Biochemist: The target is a DUF5011 domain-containing protein from Streptococcus: MYTKDGTEKQNLVNVGWKYEGIGWYAPTEGSSVYRLYNSNAGDHHYTLSKKEKDNLVKVGWKYEGIGWYSADTTTGEKLYRAYNPNARAGSHNYTRSWEEQSSLIKVGWKDEGIAWYGIKQANPTITGVSDTVLNQTTESIDSLKGVKATDFLGKTLKVTVSGEINYKVAGTYTLTYTAVDSYGNKATKTRKVTVKAVANPTITGVSDTTISQTTAAFDAKKGIVAKDSTGKEISYQVSGEVNTKK

The starting minibinder is: LPEIFREYGLTEEDLVVLAEVGAKLQEGKELSEFTEEERALRRRIEEEARRFGMSPSAYPSLMEYLIRQLAAYLREKGLPADPAEFARRFR

In silico complex, binder last:
Amino acid sequence: MYTKDGTEKQNLVNVGWKYEGIGWYAPTEGSSVYRLYNSNAGDHHYTLSKKEKDNLVKVGWKYEGIGWYSADTTTGEKLYRAYNPNARAGSHNYTRSWEEQSSLIKVGWKDEGIAWYGIKQANPTITGVSDTVLNQTTESIDSLKGVKATDFLGKTLKVTVSGEINYKVAGTYTLTYTAVDSYGNKATKTRKVTVKAVANPTITGVSDTTISQTTAAFDAKKGIVAKDSTGKEISYQVSGEVNTKK
Amino acid sequence: LPEIFREYGLTEEDLVVLAEVGAKLQEGKELSEFTEEERALRRRIEEEARRFGMSPSAYPSLMEYLIRQLAAYLREKGLPADPAEFARRFR
């Protein structure tokens, strides 16, 4: 949400203000962008330069105070300005694109350099993606469970996922998550899914046993337990013979 | 000589040329219709404006301001304040 009223200022401090018509956001604080007015031409001029402001005032422009604020020159997004002295209307062009600025200069616009800096857009944030280990006994997983994405303003975005897991084949699989915001910014994250092989069954309780010739019957299954790799009891068989006569 | 002229590197010898520039600008003359001396004066003023941090879009209003200051100075001195008349008489 975008607004200038005071009720929303705290929610917008780290995002800034969207200025209509040029697709950039101004911070609520930062370096001052000075506003000046030339009553002879009916024009406004905006500058980050205190030197330019002071000299324009000296030659008759009216200083009208701070128009807005610029983001930090090291982290902000440059806003280029070009001037067309031959235009009756729209004598200035503002753009974040150096390619657009360069094209205008090539056809004769005057390069006025960087006007100020806006809040830099950022790629979406994807959360809830972490590597997972499964046993071959797993039927399936919900690959989107717990996965969320937001754009740089905090708005929720749809997440898509690609990649397939064969739950019956031990190995490592890769899932790729993608989010794209309404400005074309894109983020991807990968999840490694490891399917572990089911281990061989175990048999416990087997030991050598001494019996006497008077023993009528021997129970070869006594005390023996077979378990699969998950600890679940399973069936087993015994073979061989014991001769008690003797 | 008013300080504003000295700040832009102008001397009393430059005032007739400035008046010619003013007259031609008032008539809407194209750049090709200025003499090299007049074009050079304009470049000198623009170079100083650049050093003061002015954007090119401010140069037309700076020139208008300087021409108005010239008219005021000439009037104070009892000289023709109209740039064209001053230039004709003192060329």
């Amino acid at each position: 949400m975008y607004t200038k009223d005071g009720t929303e200022k705290q929610n917008l401090v780290n995002v800034g203000w969207k200025y209509e018509g040029i697709g950039w956001y101004a911070p609520t604080e930062g370096s001052s962008v000075y506003r000046l007015y030339n009553s002879n031409a009916g024009d406004h001029h905006y500058t980050l330069s205190k030197k330019e402001k002071d000299n324009l005032v000296k030659v008759g422009w009216k200083y009208e105070g701070i128009g807005w604020y610029s983001a930090d020159t090291t982290t902000g997004e440059k806003l280029y300005r070009a001037y067309n002295p031959n235009a009756r209307a729209g004598s200035h062009n503002y753009t974040r694109s150096w390619e657009e600025q360069s094209s205008l200069i090539k056809v004769g616009w005057k390069d006025e350099g960087i006007a100020w800096y806006g809040i830099k857009q950022a790629n979406p944030t994807i959360t809830g993606v972490s590597d997972t280990v499964l046993n071959q006994t797993t039927e399936s997983i919900d690959s989107l469970k717990g996965v969320k994405a937001t754009d740089f303003l905090g708005k929720t975005l749809k997440v898509t996922v690609s990649g397939e897991i064969n739950y019956k084949v031990a190995g490592t699989y890769t899932l790729t998550y993608t989010a794209v915001d309404s400005y074309g910014n894109k983020a991807t994250k990968t999840r490694k899914v490891t399917v572990k092989a089911v281990a061989n069954p175990t048999i416990t309780g087997v030991s050598d046993t001494t019996i006497s010739q008077t023993t009528a019957a021997f129970d070869a299954k006594k005390g023996i337990v077979a378990k699969d790799s998950t600890g679940k009891e399973i069936s087993y068989q015994v073979s061989g013979e014991v001769n008690t006569k003797k | 000589l008013p300080e504003i002229f000295r700040e832009y590197g102008l001397t009393e010898e430059d005032l007739v040329v400035l008046a010619e520039v003013g007259a031609k600008l008032q008539e809407g003359k194209e750049l090709s219709e200025f003499t090299e001396e007049e074009r050079a004066l304009r470049r000198r003023i623009e170079e100083e404006a650049r050093r003061f941090g002015m954007s090119p879009s401010a140069y037309p209003s700076l020139m208008e301001y300087l021409i108005r200051q010239l008219a005021a100075y000439l009037r104070e001195k009892g000289l023709p304040a109209d740039p064209a008349e001053f230039a004709r008489r003192f060329r």

Structural biologist: All structures and outcomes here are predictions, and real binding may differ.

Biochemist: What do Leu62→Ile and Tyr65→Asn do to the binder?

Structural biologist: Both original residues, in helix 4, rest against target Val59. The pair is predicted to weaken binding, and the model cannot place the binder reliably. Nonpolar cover for Val59 may suffer, though either mutation could be responsible.

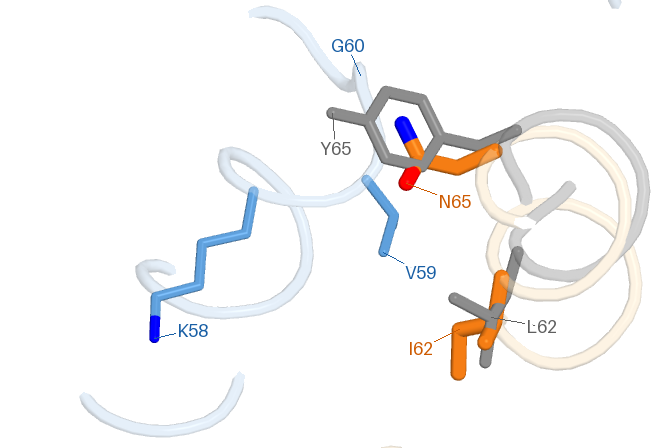
Leu62→Ile and Tyr65→Asn near target Val59, with old side chains gray, new ones orange and target residues blue. These views use one predicted model apiece and draw its polar contacts as dashes; the discussion ignores those that don't recur across predictions.

Biochemist: And Ala58→Gln?

Structural biologist: This helix 4 alanine only grazes target Leu56. The modelled interface improves, making this the best design so far. Glutamine hydrogen-bonds to target His45 and Trp61 and packs against His45 and Leu56, probably filling unused space with a suitably polar tip. Elsewhere, binder Ile4 takes over from Met54 against target Val59, and binder Ser61 loses its hydrogen bond to target Trp61.

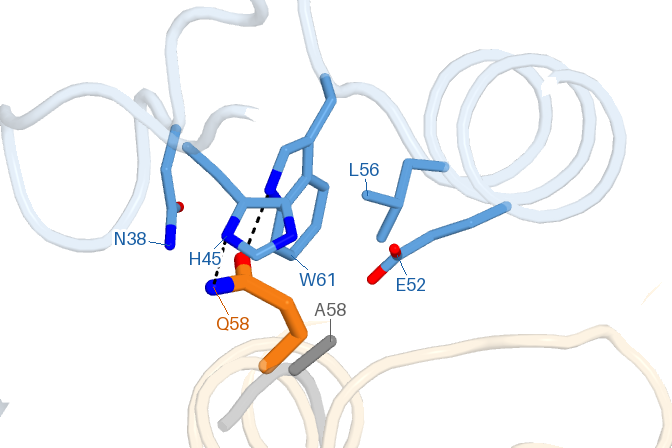
Ala58→Gln with target His45, Leu56 and Trp61.

Biochemist: Keeping Gln58, what about Phe52→Tyr with Pro60→Arg?

Structural biologist: Phe52, in helix 3, lies against target Asn55 and makes a backbone hydrogen bond to it; Pro60 skims target Tyr83. Predicted binding is much weaker, with no dependable arrangement of the complex. Those light contacts don't explain why.

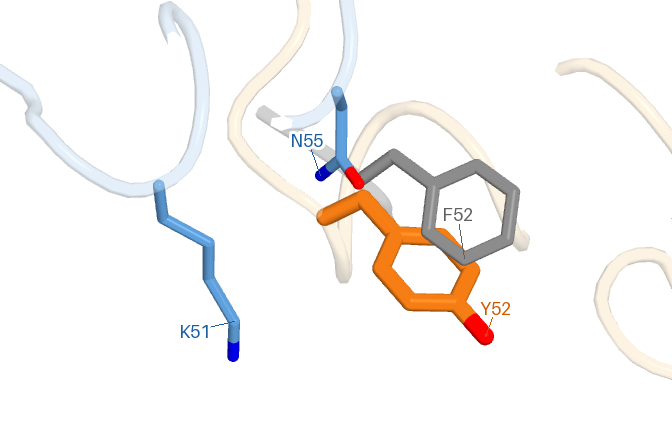
Phe52→Tyr with target Lys51 and Asn55.

Biochemist: How does Ile4→Glu fare?

Structural biologist: Ile4 reaches target Val59 from helix 1. The design comes out far behind in the prediction, its docking uncertain. A charged carboxylate is probably a poor neighbour for that nonpolar valine.

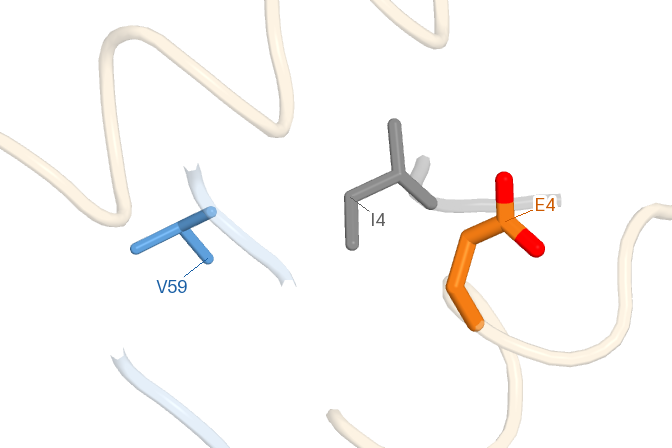
Ile4→Glu with target Val59.

Biochemist: Suppose we combine Met54→Val and Gln58→Trp.

Structural biologist: Met54, in the loop before helix 4, touches target Asn55 and Leu56, while Gln58 bonds to target His45 and Trp61. The modelled interface deteriorates sharply, leaving no trustworthy placement. Tryptophan may be too bulky for glutamine's niche, but valine's shorter reach could also matter.

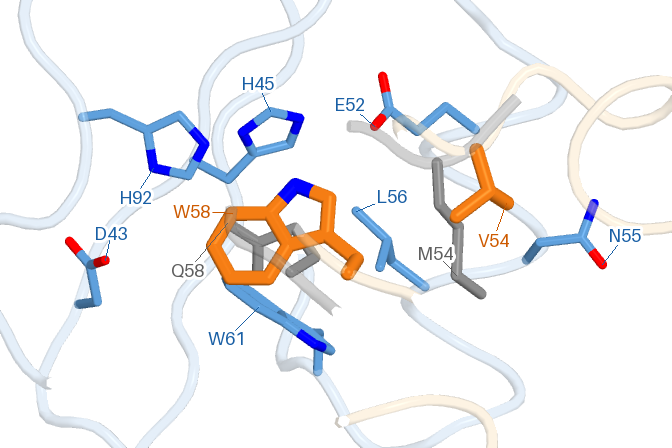
Met54→Val and Gln58→Trp with target His45, Asn55, Leu56 and Trp61.

Biochemist: What about Met54→Leu with Ser57→Met?

Structural biologist: Met54 contacts target Asn55 and Leu56. Ser57, in helix 4, hydrogen-bonds to target His92 and Glu112 and sits against Tyr83. The combination is predicted to be strongly deleterious, and the binding geometry is unresolved. I suspect the lost hydroxyl, although neither mutation is isolated.

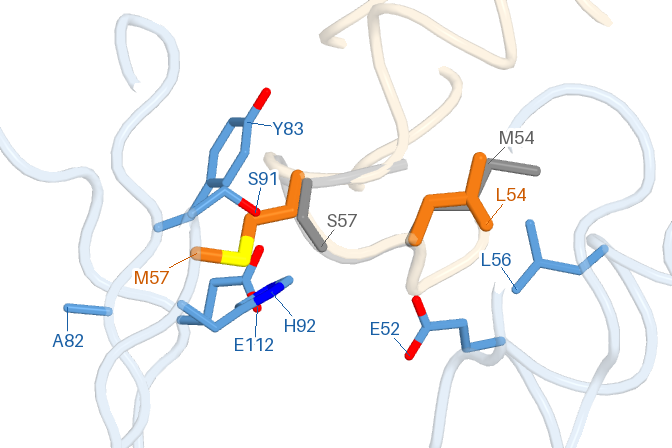
Met54→Leu and Ser57→Met overlaid on the earlier pose, with target Leu56, Tyr83, His92 and Glu112.

Biochemist: And Ile4→Ala plus Pro56→Ser?

Structural biologist: Ile4 meets target Val59, and Pro56, starting helix 4, leans on target Lys110 and Glu112. Predicted binding is far weaker, without a convincing complex. Both mutations remove nonpolar surface, which may loosen the fit.

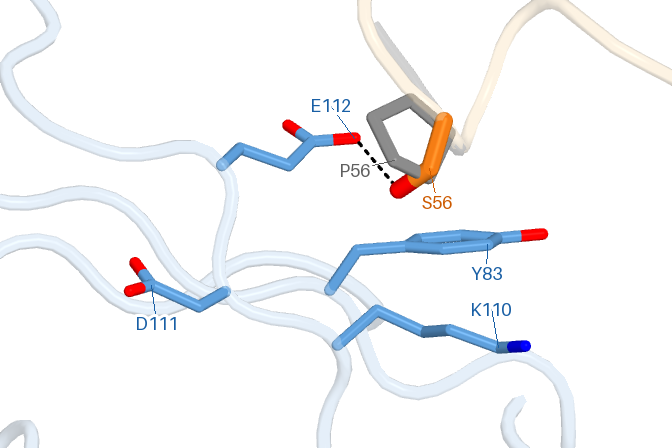
Pro56→Ser with target Lys110 and Glu112.

Biochemist: What happens with Ser57→Asn and Gln58→Trp?

Structural biologist: Ser57 bonds to target His92 and Glu112, and Gln58 to target His45 and Trp61. This design falls well behind in the prediction, and its position is unclear. Enlarging both neighbours plausibly crowds their hydrogen-bond network.

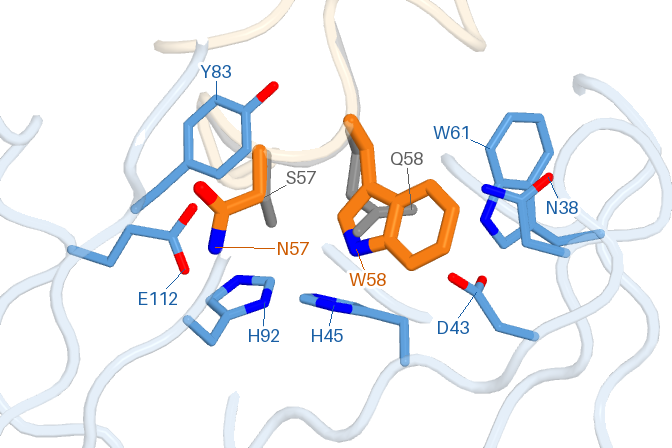
Ser57→Asn and Gln58→Trp overlaid on the earlier pose, with target His45, Trp61, His92 and Glu112.

Biochemist: How about Met54→Ile with Tyr65→Trp?

Structural biologist: Met54 lies against target Asn55 and Leu56, and Tyr65 against target Val59. Together they are predicted to strengthen binding, so both join the best design so far. Isoleucine keeps methionine's contacts. Tryptophan still covers Val59 and adds a hydrogen bond to its backbone, presumably through the indole NH. That may explain the gain, but the two effects can't be separated.

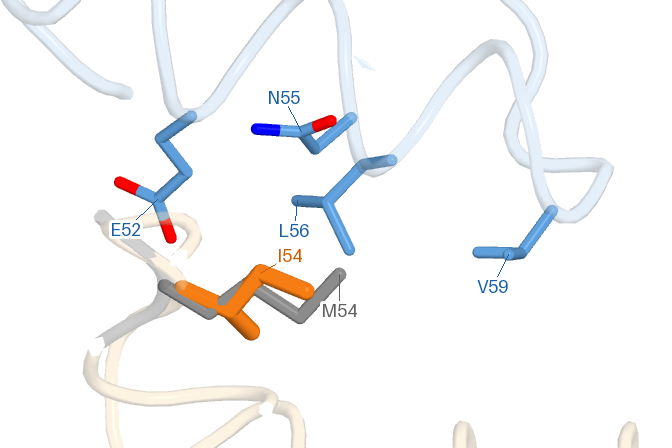
Met54→Ile with target Asn55, Leu56 and Val59.

Biochemist: From there, what do Ile54→Lys and Glu64→Thr do?

Structural biologist: Ile54 nestles against target Asn55 and Leu56; Glu64, in helix 4, hardly reaches target Asn40. The modelled interface deteriorates badly, and no docking is credible. Putting a charge beside Leu56 is the likelier cause.

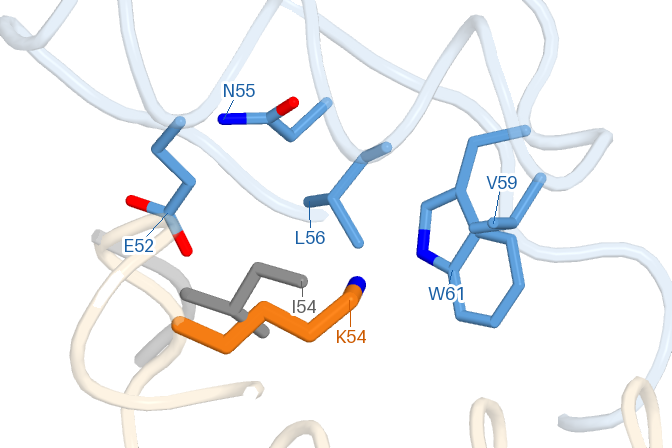
Ile54→Lys overlaid on the earlier pose, with target Asn55 and Leu56.

Biochemist: And Ser57→Ala alone?

Structural biologist: That serine hydrogen-bonds to target His92 and Glu112. The mutation is predicted to weaken binding greatly, leaving the binder's placement in doubt. Alanine removes just the hydroxyl, so crowding is unlikely. With the methionine and asparagine designs, this suggests the site needs a small hydrogen-bonding group.

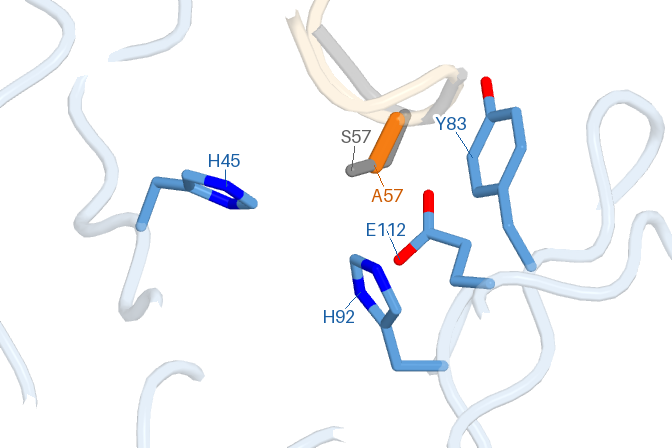
Ser57→Ala overlaid on the earlier pose, with target Tyr83, His92 and Glu112.

Biochemist: What of Glu7→Trp with Arg51→Leu?

Structural biologist: Glu7, in helix 1, forms a salt bridge with target Lys58. Arg51, in helix 3, makes a backbone hydrogen bond to target Lys51. Predicted binding drops steeply, and the model settles on no reliable complex. Leucine could keep a backbone bond, so the lost charge pair is my main suspect.

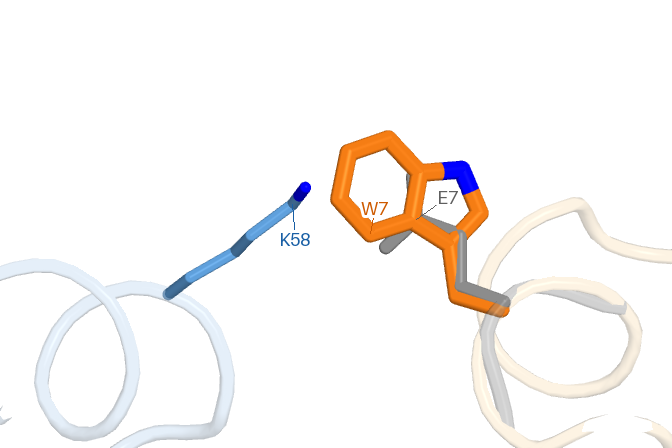
Glu7→Trp with target Lys58.

Biochemist: And Arg51→Asp with Ser55→His?

Structural biologist: Besides Arg51's bond to target Lys51, this involves the loop's Ser55, which hydrogen-bonds to target Glu52 and Arg81. The pair is predicted to be highly deleterious, with the orientation undetermined. Histidine may not fit serine's space, though aspartate could also destabilize helix 3.

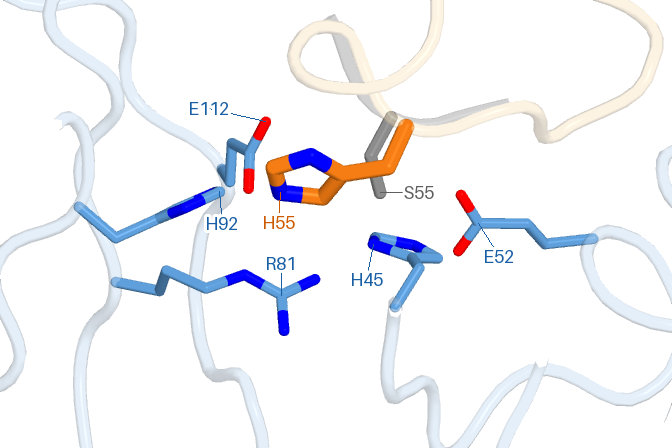
Ser55→His overlaid on the earlier pose, with target Glu52, Arg81 and Glu112.

Biochemist: What about Arg51→Met and Phe52→Ala?

Structural biologist: These residues make backbone hydrogen bonds to target Lys51 and Asn55 respectively, and Phe52 also touches Asn55. The design comes out ahead in the prediction and becomes the best so far. Those contacts all persist, and binder Ser61 now meets target Asn40. Backbone bonding apparently needs neither original side chain, but the contacts don't clearly explain the gain.

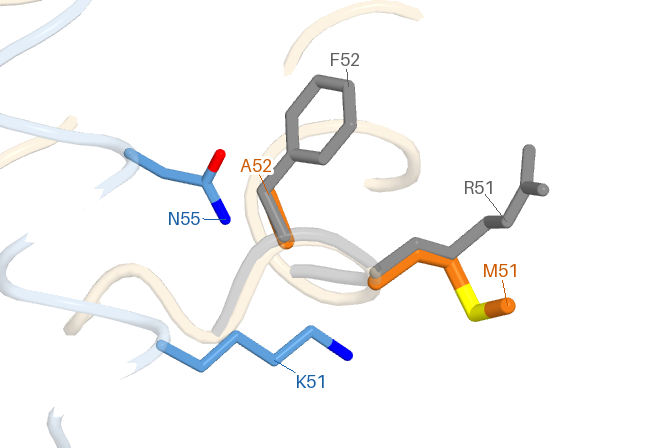
Arg51→Met and Phe52→Ala with target Lys51 and Asn55.

Biochemist: On that background, what does Pro56→Ser do alone?

Structural biologist: Proline rests on target Lys110 and Glu112. Predicted binding is weaker. Serine hydrogen-bonds to Glu112 but gives up the packing; binder Ser57 gains contact with target His92, while Ser61 leaves target Asn40. Proline's snug, rigid ring seems worth more than the added hydrogen bonding.

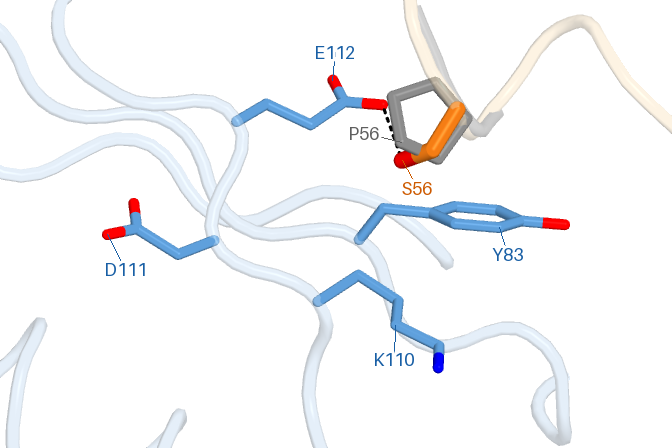
Pro56→Ser with target Tyr83, Lys110, Asp111 and Glu112.

Biochemist: And Gln58→Tyr with Leu62→Trp?

Structural biologist: Gln58 now bonds to target Asn38, His45 and Trp61, and Leu62 touches target Val59. The modelled interface deteriorates severely, with no believable placement. The larger rings may not fit. Every design with an aromatic at binder position 58 falls behind, though each carries another mutation.

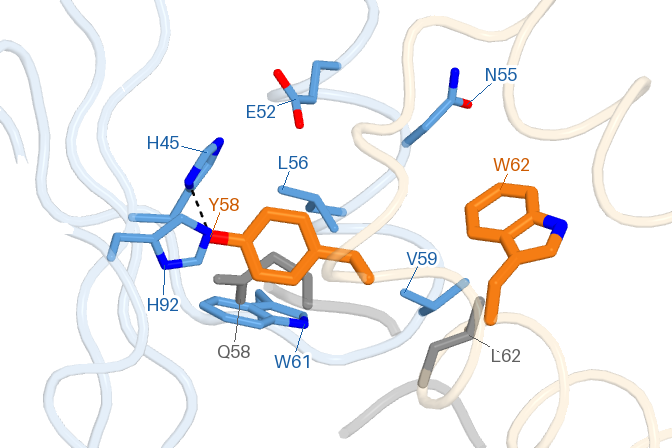
Gln58→Tyr and Leu62→Trp with target His45, Leu56, Val59 and Trp61.

Biochemist: Which design is best overall?

Structural biologist: The one carrying Arg51→Met, Phe52→Ala, Met54→Ile, Ala58→Gln and Tyr65→Trp. Its interface is confidently modelled, and predicted binding is much stronger than at the start: LPEIFREYGLTEEDLVVLAEVGAKLQEGKELSEFTEEERALRRRIEEEARMAGISPSQYPSLMEWLIRQLAAYLREKGLPADPAEFARRFR

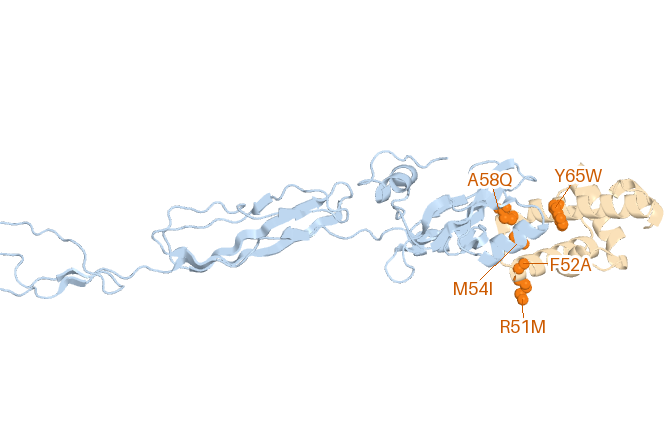
The final complex, with the target pale blue, the binder pale orange and mutated side chains as orange spheres.

Biochemist: So what does this target want?

Structural biologist: The predictions favor a compact polar core on the binder: Ser55 bonding to target Glu52, Ser57 to target His92 and Glu112, and Gln58 to target Asn38, His45 and Trp61, with Pro56 packed alongside.

Around it, they favor hydrophobic side chains: Ile54 against target Leu56, and Ile4, Tyr8, Leu62 and Trp65 around target Val59. Binder Glu7 supplies a negative charge for target Lys58, while positions 51 and 52 hydrogen-bond through their backbones and accept methionine and alanine.

Single mutations argue against charging binder position 4, removing Ser57's hydroxyl or swapping Pro56 for serine. Paired mutations warn, less certainly, against bulk at 55, 57 or 58, charge at 54, and losing Glu7's salt bridge.